Substitutions in a nanobody designed against a Streptomyces STAS domain-containing protein

The starting design is a 118-residue nanobody that sits against a mostly helical face of a STAS domain-containing protein from an unclassified Streptomyces. Nothing here is measured: the structures and outcomes all come from computational prediction. Residues are numbered sequentially along each chain, not by an antibody scheme.

Target sequence: MSYDQPRIEVLLDQDEVRVVVLSGEFDIDNVEPVREVLTAAARDGVRRVVDVTRLVFADSSLLTTLLASRRDGPLVLAGPVPPQFAQLLRLSSAESVLEIAPTLDDARSFRPSPRRDP

Starting nanobody sequence: QVQLVESGGGLVQAGGSLRLSCAASRSDVRLVLMGWYRQAPGKQRELVADILNIGFTNYADSVKGRFTIARDNAKNTAYLQMNSLKPEDTAVYYCNALEVRDGGRDLWGQGTQVTVSS

In CDR1, Val32 rests on target Ser93, and Leu33 on target Thr64 and Leu67. In CDR2, Leu52 covers target Ser60, Leu63 and Thr64, Phe56 meets target Ser60, and Asn58 hydrogen-bonds to target Thr64. Binder Asn53 and Ile54 lie against target Ser92, the asparagine hydrogen-bonding to its backbone. In CDR3, Leu98 touches target Leu67 and Val97, and Val100 shares the latter. Target Arg71 forms hydrogen bonds with binder Tyr37 and Asn96 and a salt bridge with binder Asp106, which also pairs with target Arg115. All substitutions are in the binder, and each mutant is made from and compared with the parent, the best design up to that point.

The CDR3 mutant N96D/D106Y is predicted to be advantageous and becomes the parent. At position 96, the hydrogen bond to target Arg71 becomes a salt bridge. Tyr106 gives up the old aspartate's salt bridges but lies against target Arg70 and Arg71, hydrogen-bonding to Arg71 and the backbone of target Leu67. The pair may work by keeping a countercharge at Arg71 while adding a ring that suits the long arginine side chains.

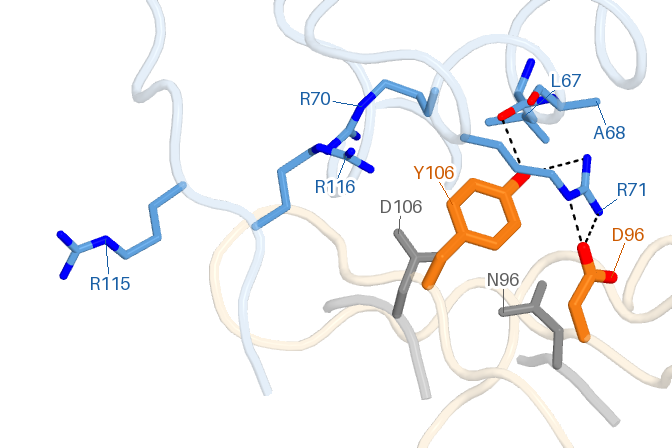
D106Y and N96D near target Leu67, Arg70, Arg71 and Arg115, with old side chains gray, new ones orange and target residues blue. In every panel, a dashed line is a polar contact in that particular model; only those that persist from model to model count as bonds in the text.

Combining N53E in CDR2 with L98V in CDR3 is predicted to be damaging, so the parent stays. Glu53 loses the hydrogen bond to the target Ser92 backbone and only grazes that region. The shorter Val98 no longer reaches target Leu67 and scarcely meets target Val97. Binder Tyr106 also loses its backbone hydrogen bond, and any of these losses could contribute.

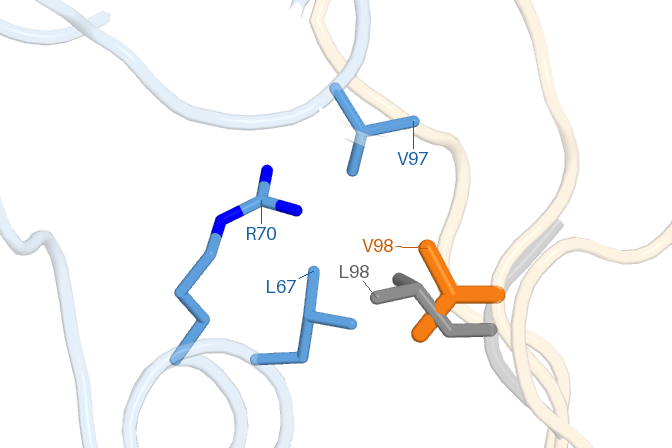
L98V with target Leu67, Arg70 and Val97.

For I54Q in CDR2, the predicted effect is damaging. Glutamine keeps the contact with target Ser92, reaches target Leu91 and hydrogen-bonds to its backbone. However, binder Leu52 leaves target Leu63, and binder Asn53 no longer fits closely against Ser92. The new bond apparently does not repay the loosening of its neighbors or the cost of partly burying an amide.

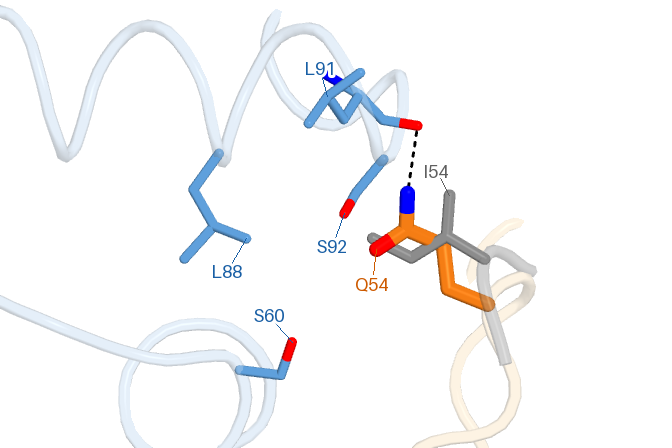
I54Q with target Ser60, Leu88, Leu91 and Ser92.

I54L, together with E99D in CDR3, is predicted to be advantageous, and both are carried forward. Leu54 contacts target Leu91 as well as Ser92, extending the nonpolar packing. Binder residue 99 only skims target Val97 before and after, although the adjacent Val100 gains target Ser96. Leucine offers the clearer explanation, but its effect is not isolated.

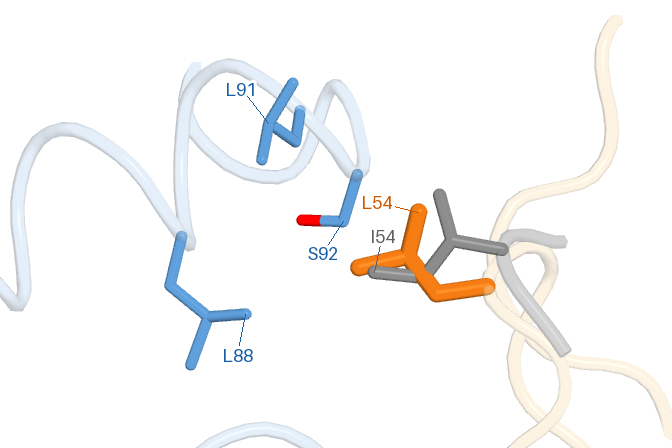
I54L with target Leu88, Leu91 and Ser92.

Pairing L31F in CDR1 with L98P in CDR3 is predicted to be advantageous, giving a new parent. Neither residue at position 31 makes a lasting target contact. Pro98 gives up target Leu67 but holds target Val97, while binder Val32 gains target Ala94 and Val97, and binder Leu52 gains target Ser60. Proline restricts the backbone and phenylalanine may brace CDR1 internally, so either could help seat the loops.

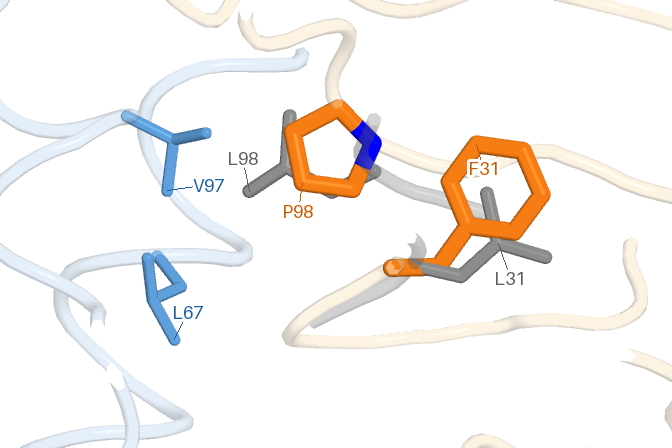
L98P and L31F with target Leu67 and Val97.

Y106R is predicted to be strongly damaging. The tyrosine's contact with target Arg70 and hydrogen bond to the target Leu67 backbone disappear, and a positive charge now sits beside target Arg71. The nanobody shifts, pulling its Pro98 and Val100 off target Val97. Loss of the phenol ring, compounded by charge repulsion, is the likely cause.

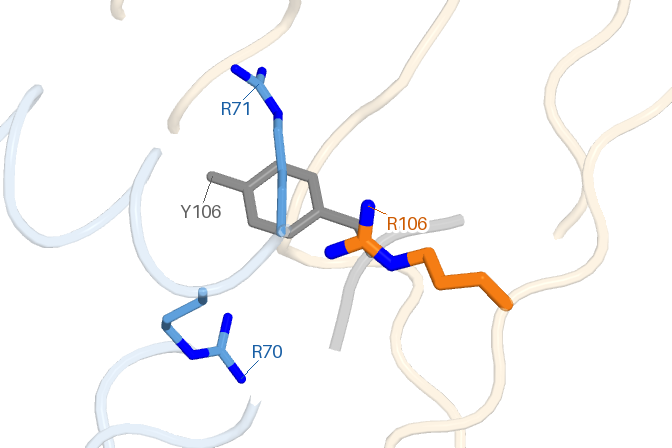
Y106R with target Arg70 and Arg71, the old binder superimposed on the new pose.

With L52T in CDR2 and G104W in CDR3, the predicted effect is severely damaging. In the parent, Leu52 rests on target Ser60 and Leu63, and Gly104 lies at the fringe of target Arg70 and Val97. The mutant cannot be placed reliably on the target, so its contacts are unknown. Lost nonpolar surface and added bulk in a flexible loop are both plausible causes.

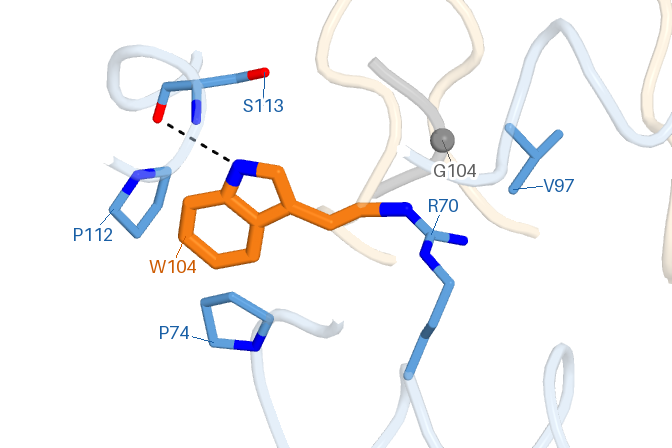
G104W with target Arg70, Pro74, Val97, Pro112 and Ser113.

The mutant L52I/G103D, in the same loops, is also predicted to be strongly damaging. Isoleucine branches closer to the backbone than leucine, and it loses target Ser60 and only brushes target Leu63. Asp103 forms a salt bridge with target Arg115 but forfeits the glycine's backbone hydrogen bond to target Arg70. The binder moves and its Tyr106 loses the bond to target Leu67, suggesting that the new charge pair cannot offset a disturbed fit.

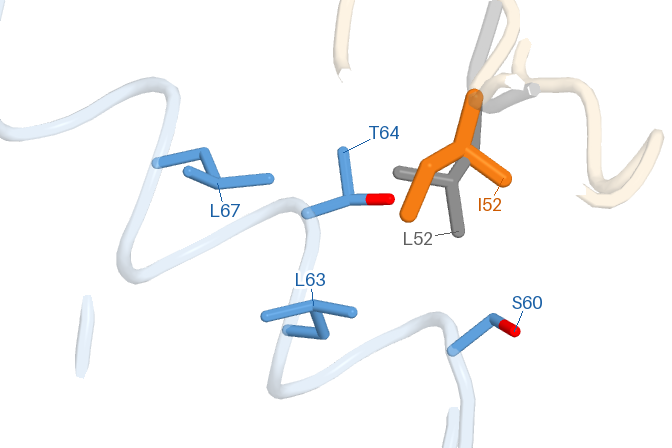
L52I with target Ser60, Leu63, Thr64 and Leu67.

Within CDR3, V100T plus G103L is predicted to be damaging. The more polar Thr100 keeps target Val97 but loses target Ser96. Leu103 preserves the backbone bond to target Arg70 and adds packing against target Val97 and Glu99. The loop gains further backbone bonds to Arg70, yet binder Tyr106 loses its bond to target Leu67. These mixed changes do not clearly explain the result.

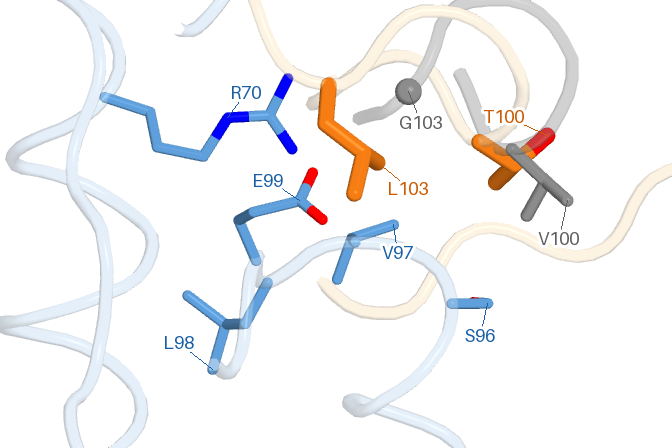
G103L and V100T with target Arg70, Ser96, Val97 and Glu99.

Introducing V32L in CDR1 alongside Y106N is predicted to be highly damaging. Leu32 adds target Leu67 and Ser93 to the valine's contacts with Ala94 and Val97, but the small Asn106 keeps none of the tyrosine's interactions. The binder is repositioned, and its Pro98 and Val100 leave target Val97. The resemblance to Y106R points to the missing tyrosine, though crowding by Leu32 cannot be excluded.

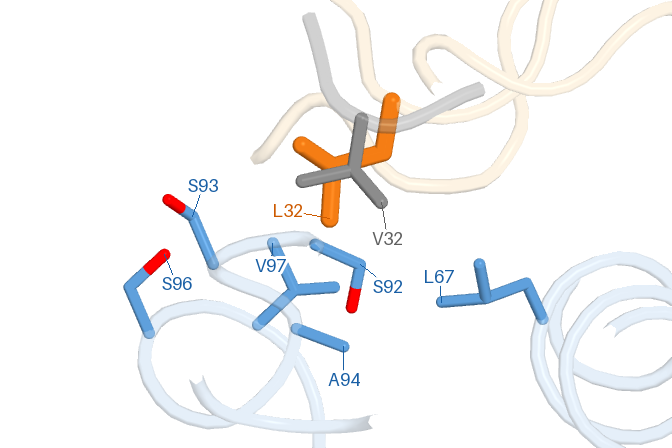
V32L with target Leu67, Ser93, Ala94 and Val97.

The single CDR2 substitution N58Q is predicted to be advantageous and enters the parent. By this stage Asn58 has no persistent target contact, whereas glutamine lies against target Thr64, presumably because it is one methylene longer. Elsewhere, binder Arg105 gains a hydrogen bond to the target Pro114 backbone, and framework Tyr37 lets go of target Arg71.

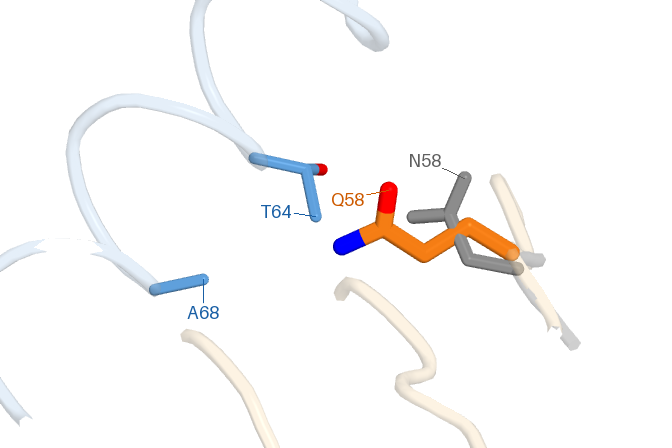
N58Q with target Thr64 and Ala68.

L54S has a damaging predicted effect. Serine abandons the leucine's contacts with target Leu91 and Ser92 and makes only glancing contact with target Ser60. As with glutamine here, binder Leu52 and Asn53 lose packing too, which suggests that a sizable nonpolar residue supports this stretch of CDR2.

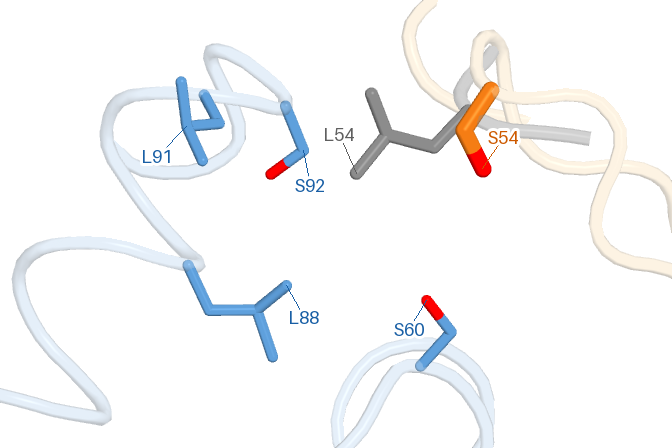
L54S with target Ser60, Leu88, Leu91 and Ser92.

In CDR2, D50E with N53Y is predicted to be severely damaging. Glu50 keeps the aspartate's salt bridge to target Arg71 and gains target Thr64, which binder Gln58 loses. Tyr53 hardly engages target Leu91 or Ser92 and lacks the asparagine's backbone hydrogen bond. Glu53 also loses that bond, so a compact amide seems to fit best, although neither replacement is tested alone.

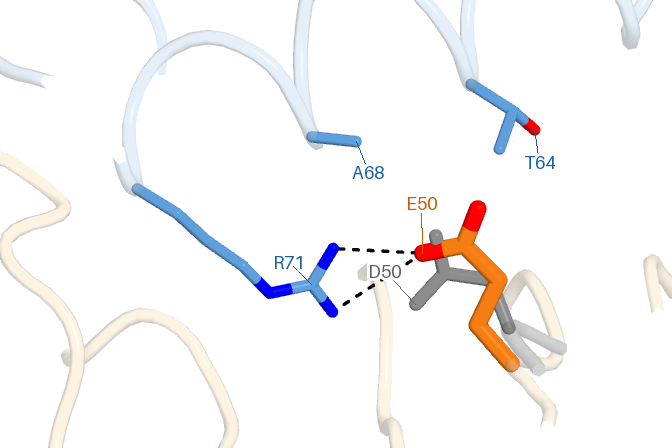
D50E with target Thr64, Ala68 and Arg71.

The mutant L54I/D99E restores two starting residues and is predicted to be damaging. Ile54 retains target Ser92 but not Leu91. Binder Glu99 settles more closely on target Val97, while binder Pro98 and Val100 lose their hold there. This agrees with the earlier preference for Leu54 and Asp99, again without separating them.

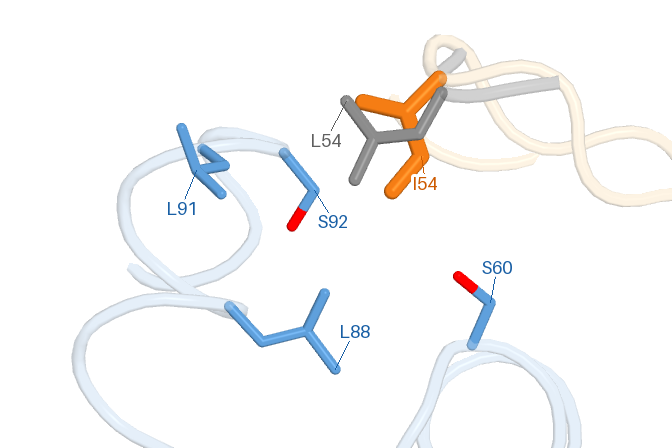
L54I with target Ser60, Leu88, Leu91 and Ser92.

Together, D96Y and Y106I in CDR3 are predicted to be strongly damaging. No dependable arrangement of the complex emerges, so only the old contacts offer clues. The mutant removes both the carboxylate paired with target Arg71 and the ring lying against target Arg70 and Arg71, probably leaving this basic patch poorly matched.

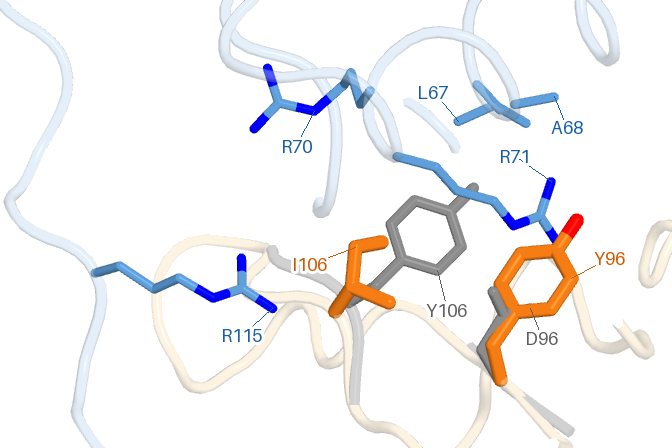
Y106I and D96Y with target Leu67, Arg70, Arg71 and Arg115, the mutant superimposed on the parent's pose.

For D102S with Y106W, also in CDR3, the predicted effect is damaging, and the parent is retained. Asp102 is only marginally in touch with target Arg116, and Ser102 has no stable partner. Trp106 still lies against target Arg70 and Arg71 but lacks the hydrogen bond to target Leu67, and binder Arg105 loses its bonds to the backbone of target Ser113 and Pro114. The setback is smaller than in mutants with Arg, Asn or Ile at 106, suggesting that another aromatic ring does part of the tyrosine's job.

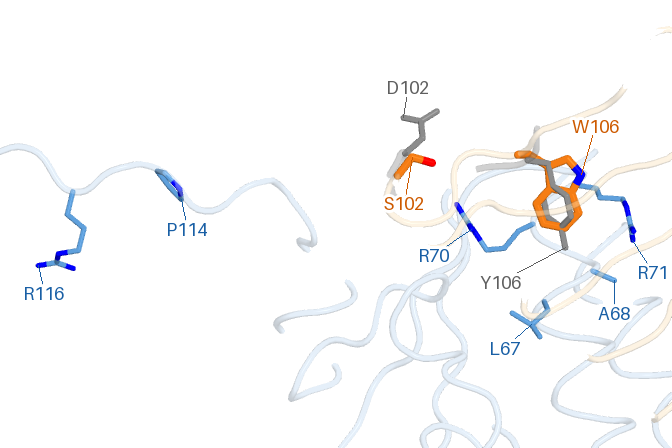
Y106W and D102S with target Leu67, Arg70, Arg71, Pro114 and Arg116.

The best design is therefore the parent established by N58Q, carrying L31F, I54L, N58Q, N96D, L98P, E99D and D106Y. It is predicted to be far better than the starting design, and its interface is modelled with confidence.

Final nanobody sequence: QVQLVESGGGLVQAGGSLRLSCAASRSDVRFVLMGWYRQAPGKQRELVADILNLGFTQYADSVKGRFTIARDNAKNTAYLQMNSLKPEDTAVYYCDAPDVRDGGRYLWGQGTQVTVSS

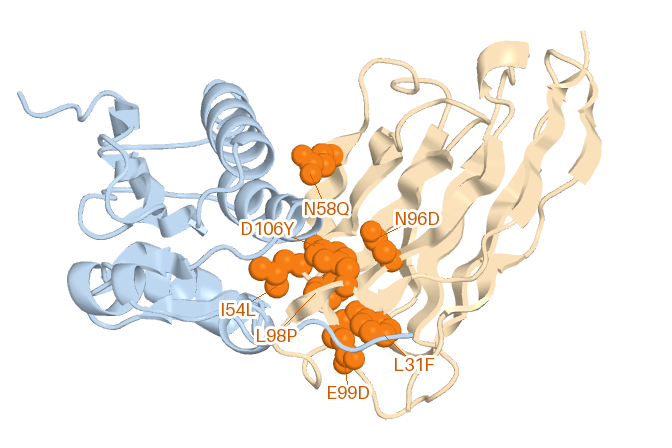
The whole final complex, with the target pale blue, the binder pale orange and side chains that differ from the start as orange spheres.

The predictions favor a binder that meets target Arg70 and Arg71 with both acid and aromatic groups. Binder Asp50 and Asp96 pair with Arg71, while Tyr106 lies against both arginines and hydrogen-bonds to the target Leu67 backbone. In CDR2, they favor Leu52 against target Ser60 and Leu63, Asn53 at the target Ser92 backbone, nonpolar Leu54 against target Leu91, and Gln58 reaching target Thor64 alongside the unvaried binder Phe56. Around target Val97, the preferred design uses the compact nonpolar residues Val32, Pro98 and Val100, and it keeps glycines at 103 and 104, though evidence for these positions comes only from paired substitutions. The predictions disfavor positive charge or loss of the ring at binder position 106, polar residues at 54, and mutants with β-branched residues at 52. They also warn against adding local contacts at the expense of existing backbone hydrogen bonds and neighboring packing.